Engineer: This site on the pectin degradation protein KdgF, from Mycobacteriales, mixes exposed hydrophobic side chains with charges and open backbone. A binder must cover the greasy parts while satisfying the polar groups it takes away from water.

The target sequence is: MQANIFDVKEMIGFKPVQGMDGRAVFGAHMQLTYVTFEPGTVVPIHSHPQEQIGLLLRGDATLLLDTGEVQLTELSSYVVPGDVRHGLVVGWEGAVFVEAFHPVRQDYVDAARGKDVVPFQ

The starting nanobody is: QVQLQESGGGLVQPGGSLRLSCAASGFTFSEVVMYWVRQAPEKGLEWVSTILSKGDRTYYKDSVKGRFTVSRDNAKNTLYLQMNSLKPEDAAQYYCAKMAEVDGLSQQYNPWEEYRGQGTQVTVSS

Predicted complex (target, then binder):
Amino acid sequence: MQANIFDVKEMIGFKPVQGMDGRAVFGAHMQLTYVTFEPGTVVPIHSHPQEQIGLLLRGDATLLLDTGEVQLTELSSYVVPGDVRHGLVVGWEGAVFVEAFHPVRQDYVDAARGKDVVPFQ
Amino acid sequence: QVQLQESGGGLVQPGGSLRLSCAASGFTFSEVVMYWVRQAPEKGLEWVSTILSKGDRTYYKDSVKGRFTVSRDNAKNTLYLQMNSLKPEDAAQYYCAKMAEVDGLSQQYNPWEEYRGQGTQVTVSS
């Protein structure tokens, strides 16, 4: 058994939200997504059954939770348990995150495969 | 039922000022992030400004930073945009918009289009 090697620079990004570019590496049980956000991008309040762990690599953003609006700065990290509502407001200079999910987000699998309907960029 | 009503647009000369208002109802305004977006003729919607639910943080597109000020009055369920030093390139239909809650992210979701009002026209001419 050999590891599969990926380079996110070589991937075609998918855009679940205007101003978001996601590039995902899918394992059998977990997923790692390299995400870039344009300045001022908003991810609406949503939830999913997958647990999410995020790490902010560059820029700033505000994580929106029922318990409060939490400012994230470089190297901030967070855990959003499954089914917890959350959203995001991205700051002035945009943001770069790495986001992990367990289990794999099937909606991201479908988005990453690309359909004739909507091209990823 | 979410309702957003923009007002305060009009004709102004370059360098002039306008104050836009957005009356909101049908949701708990004080718990929701709000935006201003605009659309010039034959162009898509362009983000202008964002304000967090408590009004403690604000964000602006670079081209309006220092000239525009977003604010909110949570007791009156009203969002404002003070526009100073207006330029011809600011002429557009202006909309307020509220942050949505969705059941999942669809491919190419555009947050500006789901919950916005009818808009108010700003015209800047000499």

Analyst: All structures and outcomes here come from a predictive model, with no experimental check. Numbering runs sequentially along each chain, not by an antibody scheme. Each mutant is compared with the parent sequence, the best binder so far.

Engineer: What does A100T/E101M do in the binder's CDR3?

Analyst: Predicted affinity decreases sharply. In the parent sequence, A100 makes a backbone hydrogen bond with target I45, and E101 a salt bridge with target R85. Methionine cannot keep that bridge, but the mutant has no reliable pose, and neither change is isolated.

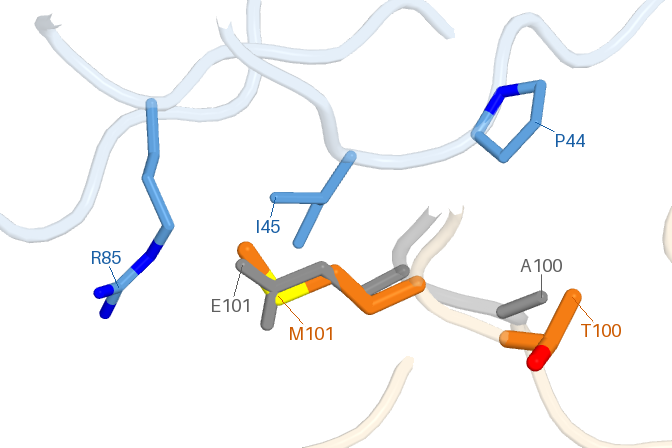
A100T/E101M near target P44, I45 and R85, with old side chains gray, new ones orange and target residues blue. Here and below, any dashes link polar atoms that lie close in one sampled model; the text counts only contacts that most of the models share.

Engineer: And L105P, further along that loop?

Analyst: It is far inferior by the score. L105 lies against target P16, V17, P44 and H46. Proline may remove that cover or bend the loop, though the model cannot place this mutant confidently.

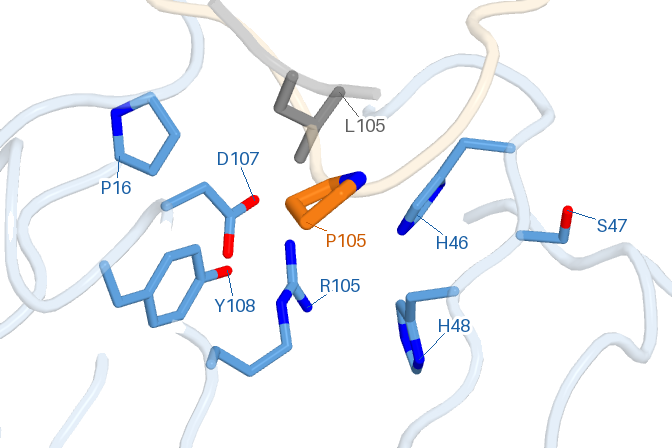
L105P overlaid on the earlier pose, near target P16, H46 and D107.

Engineer: How about Y59V/V102Y, spanning CDR2 and CDR3?

Analyst: Predicted affinity decreases greatly. Y59 hydrogen-bonds to target T62 and covers V89 and G91, while V102 rests on target P44 and pairs with the I45 backbone. Lost aromatic cover or added bulk could be responsible; no dependable pose emerges.

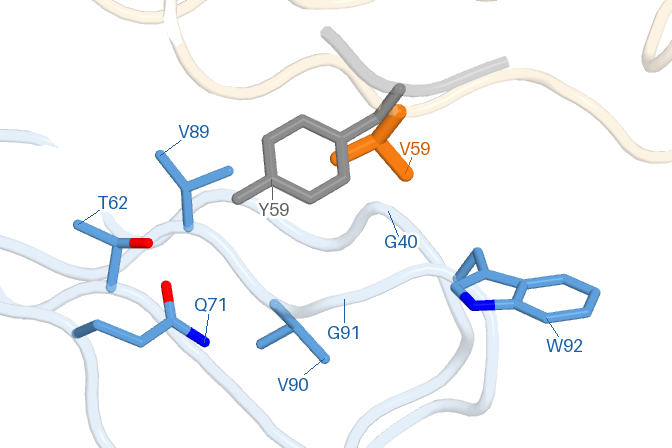
Y59V near target T62, V89 and G91.

Engineer: What about R57N/M99Q, in the same two loops?

Analyst: By the score, it is much inferior. R57 hydrogen-bonds to target Q71, and M99 sits among target V42, P44, I45 and L64. A polar amide probably suits that hydrophobic patch poorly, but the placement is uncertain and either change may contribute.

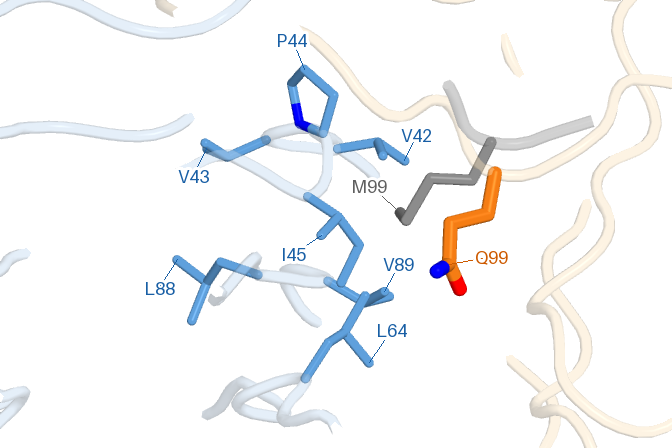
M99Q among target V42, P44, I45 and L64.

Engineer: What happens with V102G alone?

Analyst: Predicted affinity decreases steeply, and the pose is unresolved. Glycine has no side chain to lay on target P44, and its flexibility may loosen the backbone pairing with I45.

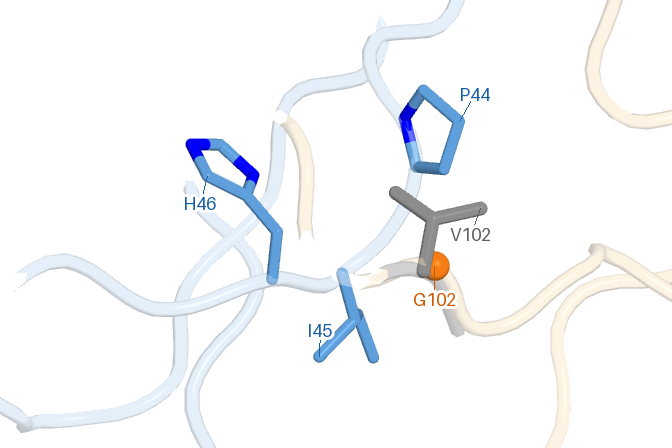
V102G beside target P44, I45 and H46.

Engineer: And V102H/L105Y?

Analyst: This mutant is far inferior by the score. Two aliphatic residues touching target P44 become larger, more polar rings. They may fit badly, but there is no trustworthy pose to show it.

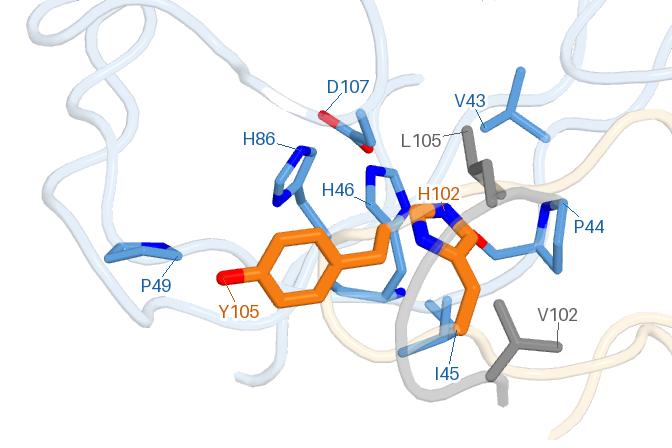
V102H/L105Y overlaid on the earlier pose, near target P44, I45 and H46.

Engineer: What does S106P do in CDR3?

Analyst: Predicted affinity increases, and S106P joins the parent sequence. Both residues only graze target P16. Binder W47 gains contact with target P39, while binder L52 and Q108 lose packing against target V89 and K15. These contacts hardly explain the gain; proline may steady the loop.

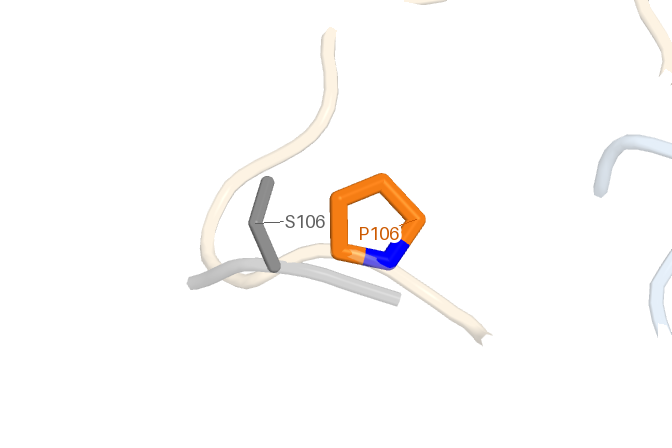
S106P, with no target residue close enough to draw.

Engineer: How does Y35L/A100R fare, in CDR1 and CDR3?

Analyst: It is greatly inferior by the score. L35 still touches target V42, and R100 keeps the backbone bond to target I45. However, binder Q108 loses its backbone bonds to target K15 and P16, suggesting that one or both changes displace CDR3.

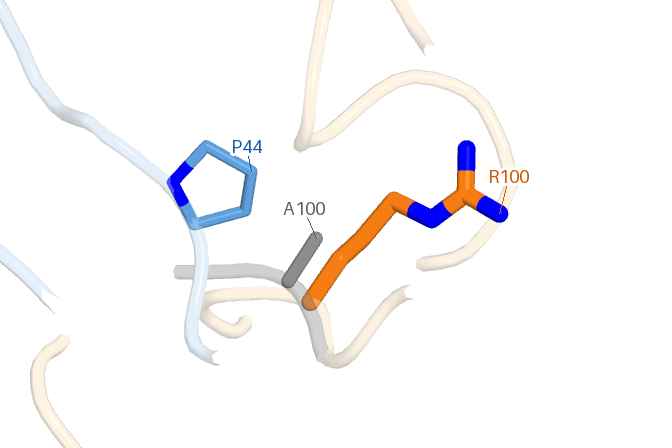
A100R beside target P44.

Engineer: And P111M, late in CDR3?

Analyst: Predicted affinity decreases. Proline touches target V17 and V42, whereas methionine reaches V42 and P44. Binder Y35 leaves target V42, and binder Q108 loses its bond to target P16, so the longer side chain may unsettle its neighbours.

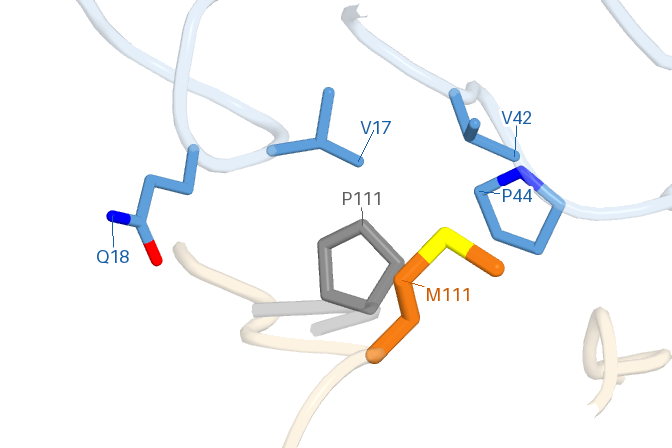
P111M near target V17, V42 and P44.

Engineer: What comes of G55S/D56G in CDR2?

Analyst: The pair is superior by the score and carries forward. Unlike glycine, S55 hydrogen-bonds to target E69 through both side chain and backbone, while D56G removes a negative charge near that glutamate. Binder K54 also gains bonds to the target backbone at L65 and D66. Either change could account for the benefit.

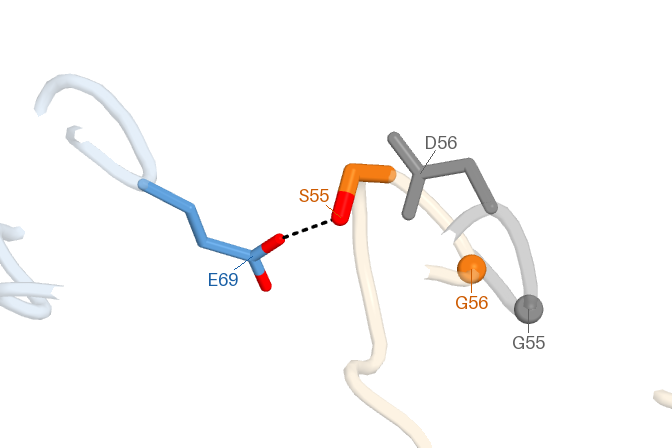
G55S/D56G near target E69, with the old binder overlaid on the new pose.

Engineer: What does L105P do in this parent sequence?

Analyst: Here predicted affinity increases, and the change is kept. L105 covers target V17, V43, P44 and H46; P105 instead meets target D107, while binder P106 takes over V17, P44 and H46. That handover may explain why the same change fares badly when binder position 106 is serine.

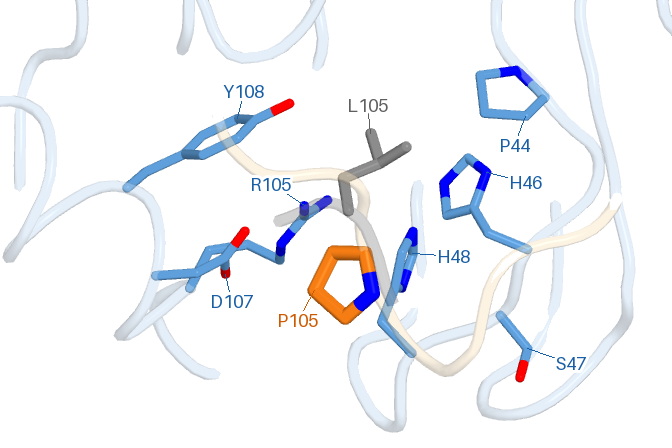
L105P near target P44, H46 and D107.

Engineer: How about M99S in CDR3?

Analyst: There is a large decrease in predicted affinity. Methionine spans target V42, P44, I45 and L64, but serine merely brushes V42, and binder P111 loses its packing too. The patch appears to need hydrophobic bulk, consistent with the mutant containing M99Q.

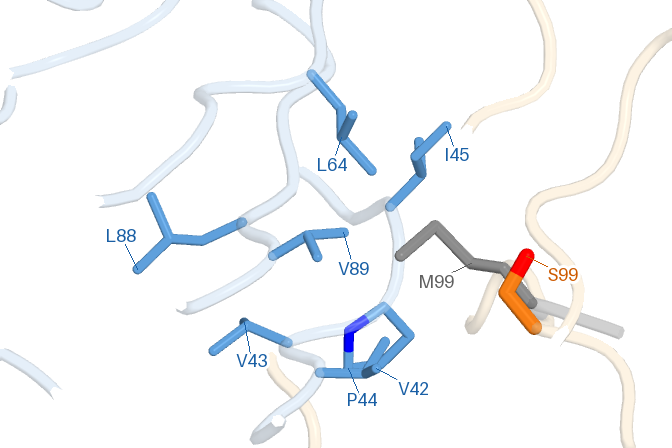
M99S among target V42, P44, I45 and L64.

Engineer: And R57Y in CDR2?

Analyst: Predicted affinity is essentially unchanged, so R57 stays. Tyrosine lies against target Q71 without arginine's hydrogen bond, suggesting that packing suffices here.

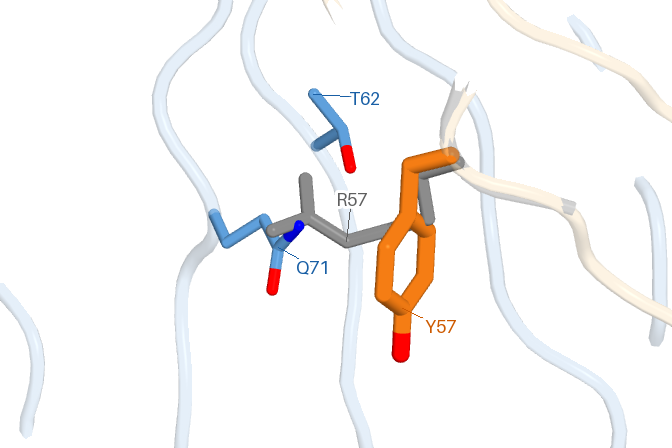
R57Y near target T62 and Q71.

Engineer: What about K54D/A100P, in CDR2 and CDR3?

Analyst: It is inferior by the score. D54 loses lysine's bond to the target D66 backbone and puts a negative charge beside target E69. P100 keeps the bond to target I45 and adds contact with V42 and P44. Repulsion is a plausible cause, though the proline cannot be excluded.

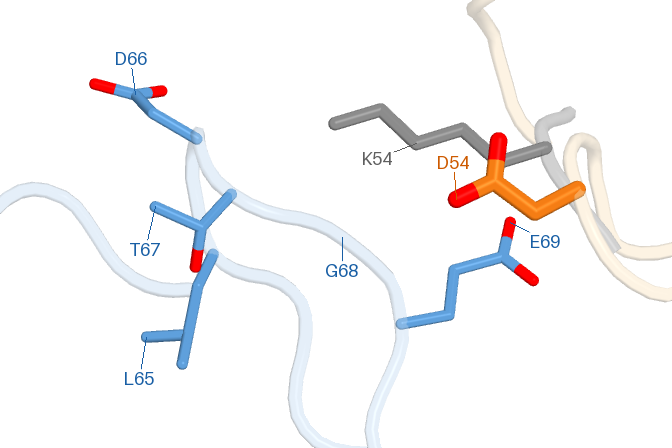
K54D near target D66 and E69.

Engineer: What does S53A do in CDR2?

Analyst: The two are about level by the score, and S53 remains. Alanine loses the side-chain hydrogen bond to target E69 but retains the backbone one, so this hydroxyl seems dispensable.

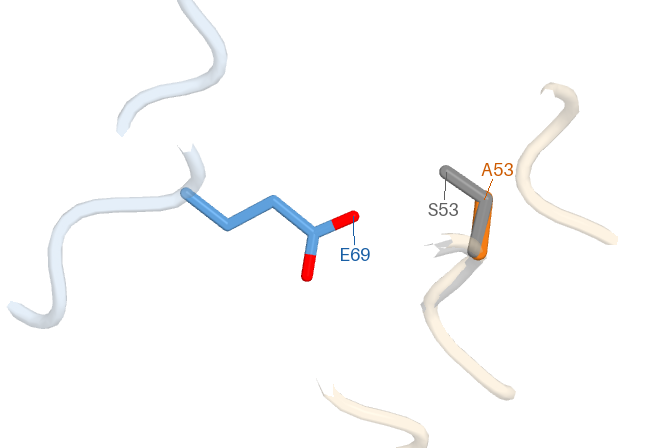
S53A beside target E69.

Engineer: And Q107G in CDR3?

Analyst: Predicted affinity decreases. Glutamine only skims target P16 and D107, and glycine makes similarly faint contact. Yet binder Q108 loses its backbone bond to target P16, and binder P111 leaves target V17, perhaps because the loop becomes more flexible.

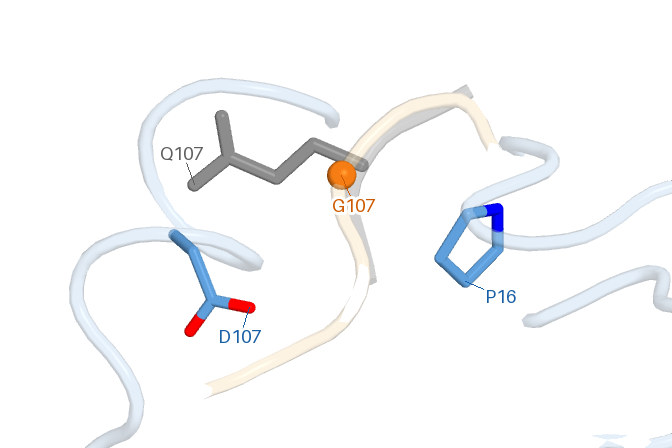
Q107G near target P16 and D107.

Engineer: How does E101D/V102P fare in that loop?

Analyst: It is far inferior by the score. The shorter D101 loses the salt bridge to target R85. P102 still touches target P44 but lacks an amide hydrogen, and the backbone bonds from binder positions 100 and 102 to target I45 both disappear. The two effects cannot be separated.

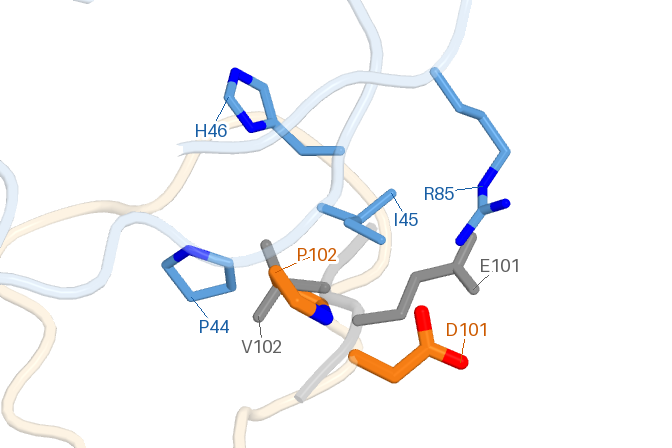
E101D/V102P near target P44, I45 and R85.

Engineer: What about Y59R in CDR2?

Analyst: Predicted affinity decreases. Arginine forms a salt bridge with target D60 and hydrogen bonds to T62 and Q71, but gives up tyrosine's cover of target V89 and G91. The added polar contacts apparently do not repay that loss.

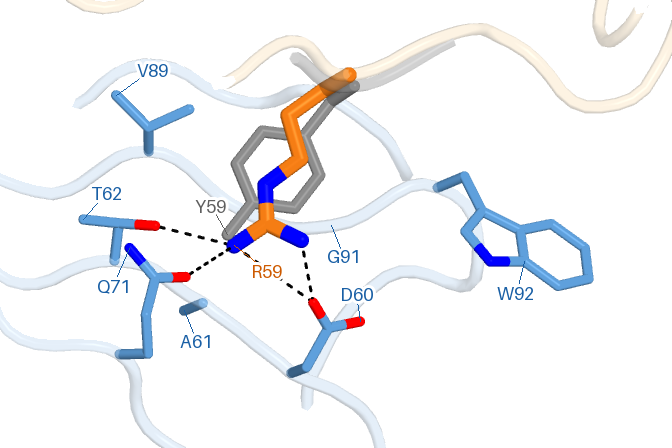
Y59R near target D60, T62, Q71 and V89.

Engineer: Which design is best overall?

Analyst: The one carrying G55S/D56G/L105P/S106P, which is far superior to the start by the score and has a confidently predicted interface.

Its sequence is: QVQLQESGGGLVQPGGSLRLSCAASGFTFSEVVMYWVRQAPEKGLEWVSTILSKSGRTYYKDSVKGRFTVSRDNAKNTLYLQMNSLKPEDAAQYYCAKMAEVDGPPQQYNPWEEYRGQGTQVTVSS

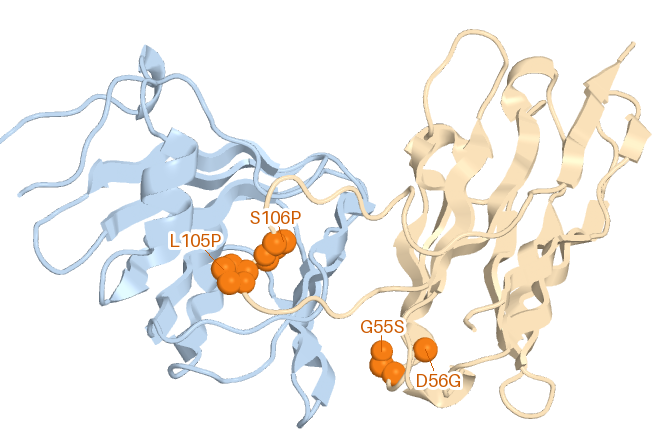
The final complex, with the target pale blue, the binder pale orange and side chains that differ from the start as orange spheres.

Engineer: So what does this target want from a binder?

Analyst: The predictions favor a CDR3 that covers the hydrophobic patch around target V42, P44 and I45 while pairing with its backbone. In the binder, that means a long nonpolar side chain at 99, a compact one with a free amide hydrogen at 102, and probably glutamate at 101 to reach target R85. Proline is favored at binder positions 106 and 111, and at 105 only in the background containing P106.

In CDR2, they favor tyrosine at 59 and hydrogen-bond donors around target E69, with no acid nearby; binder positions 53 and 57 allow some variation. They disfavor trading hydrophobic cover for polar contacts, placing glycine at binder 102 or 107, and disturbing the backbone bonds to target P16 and I45.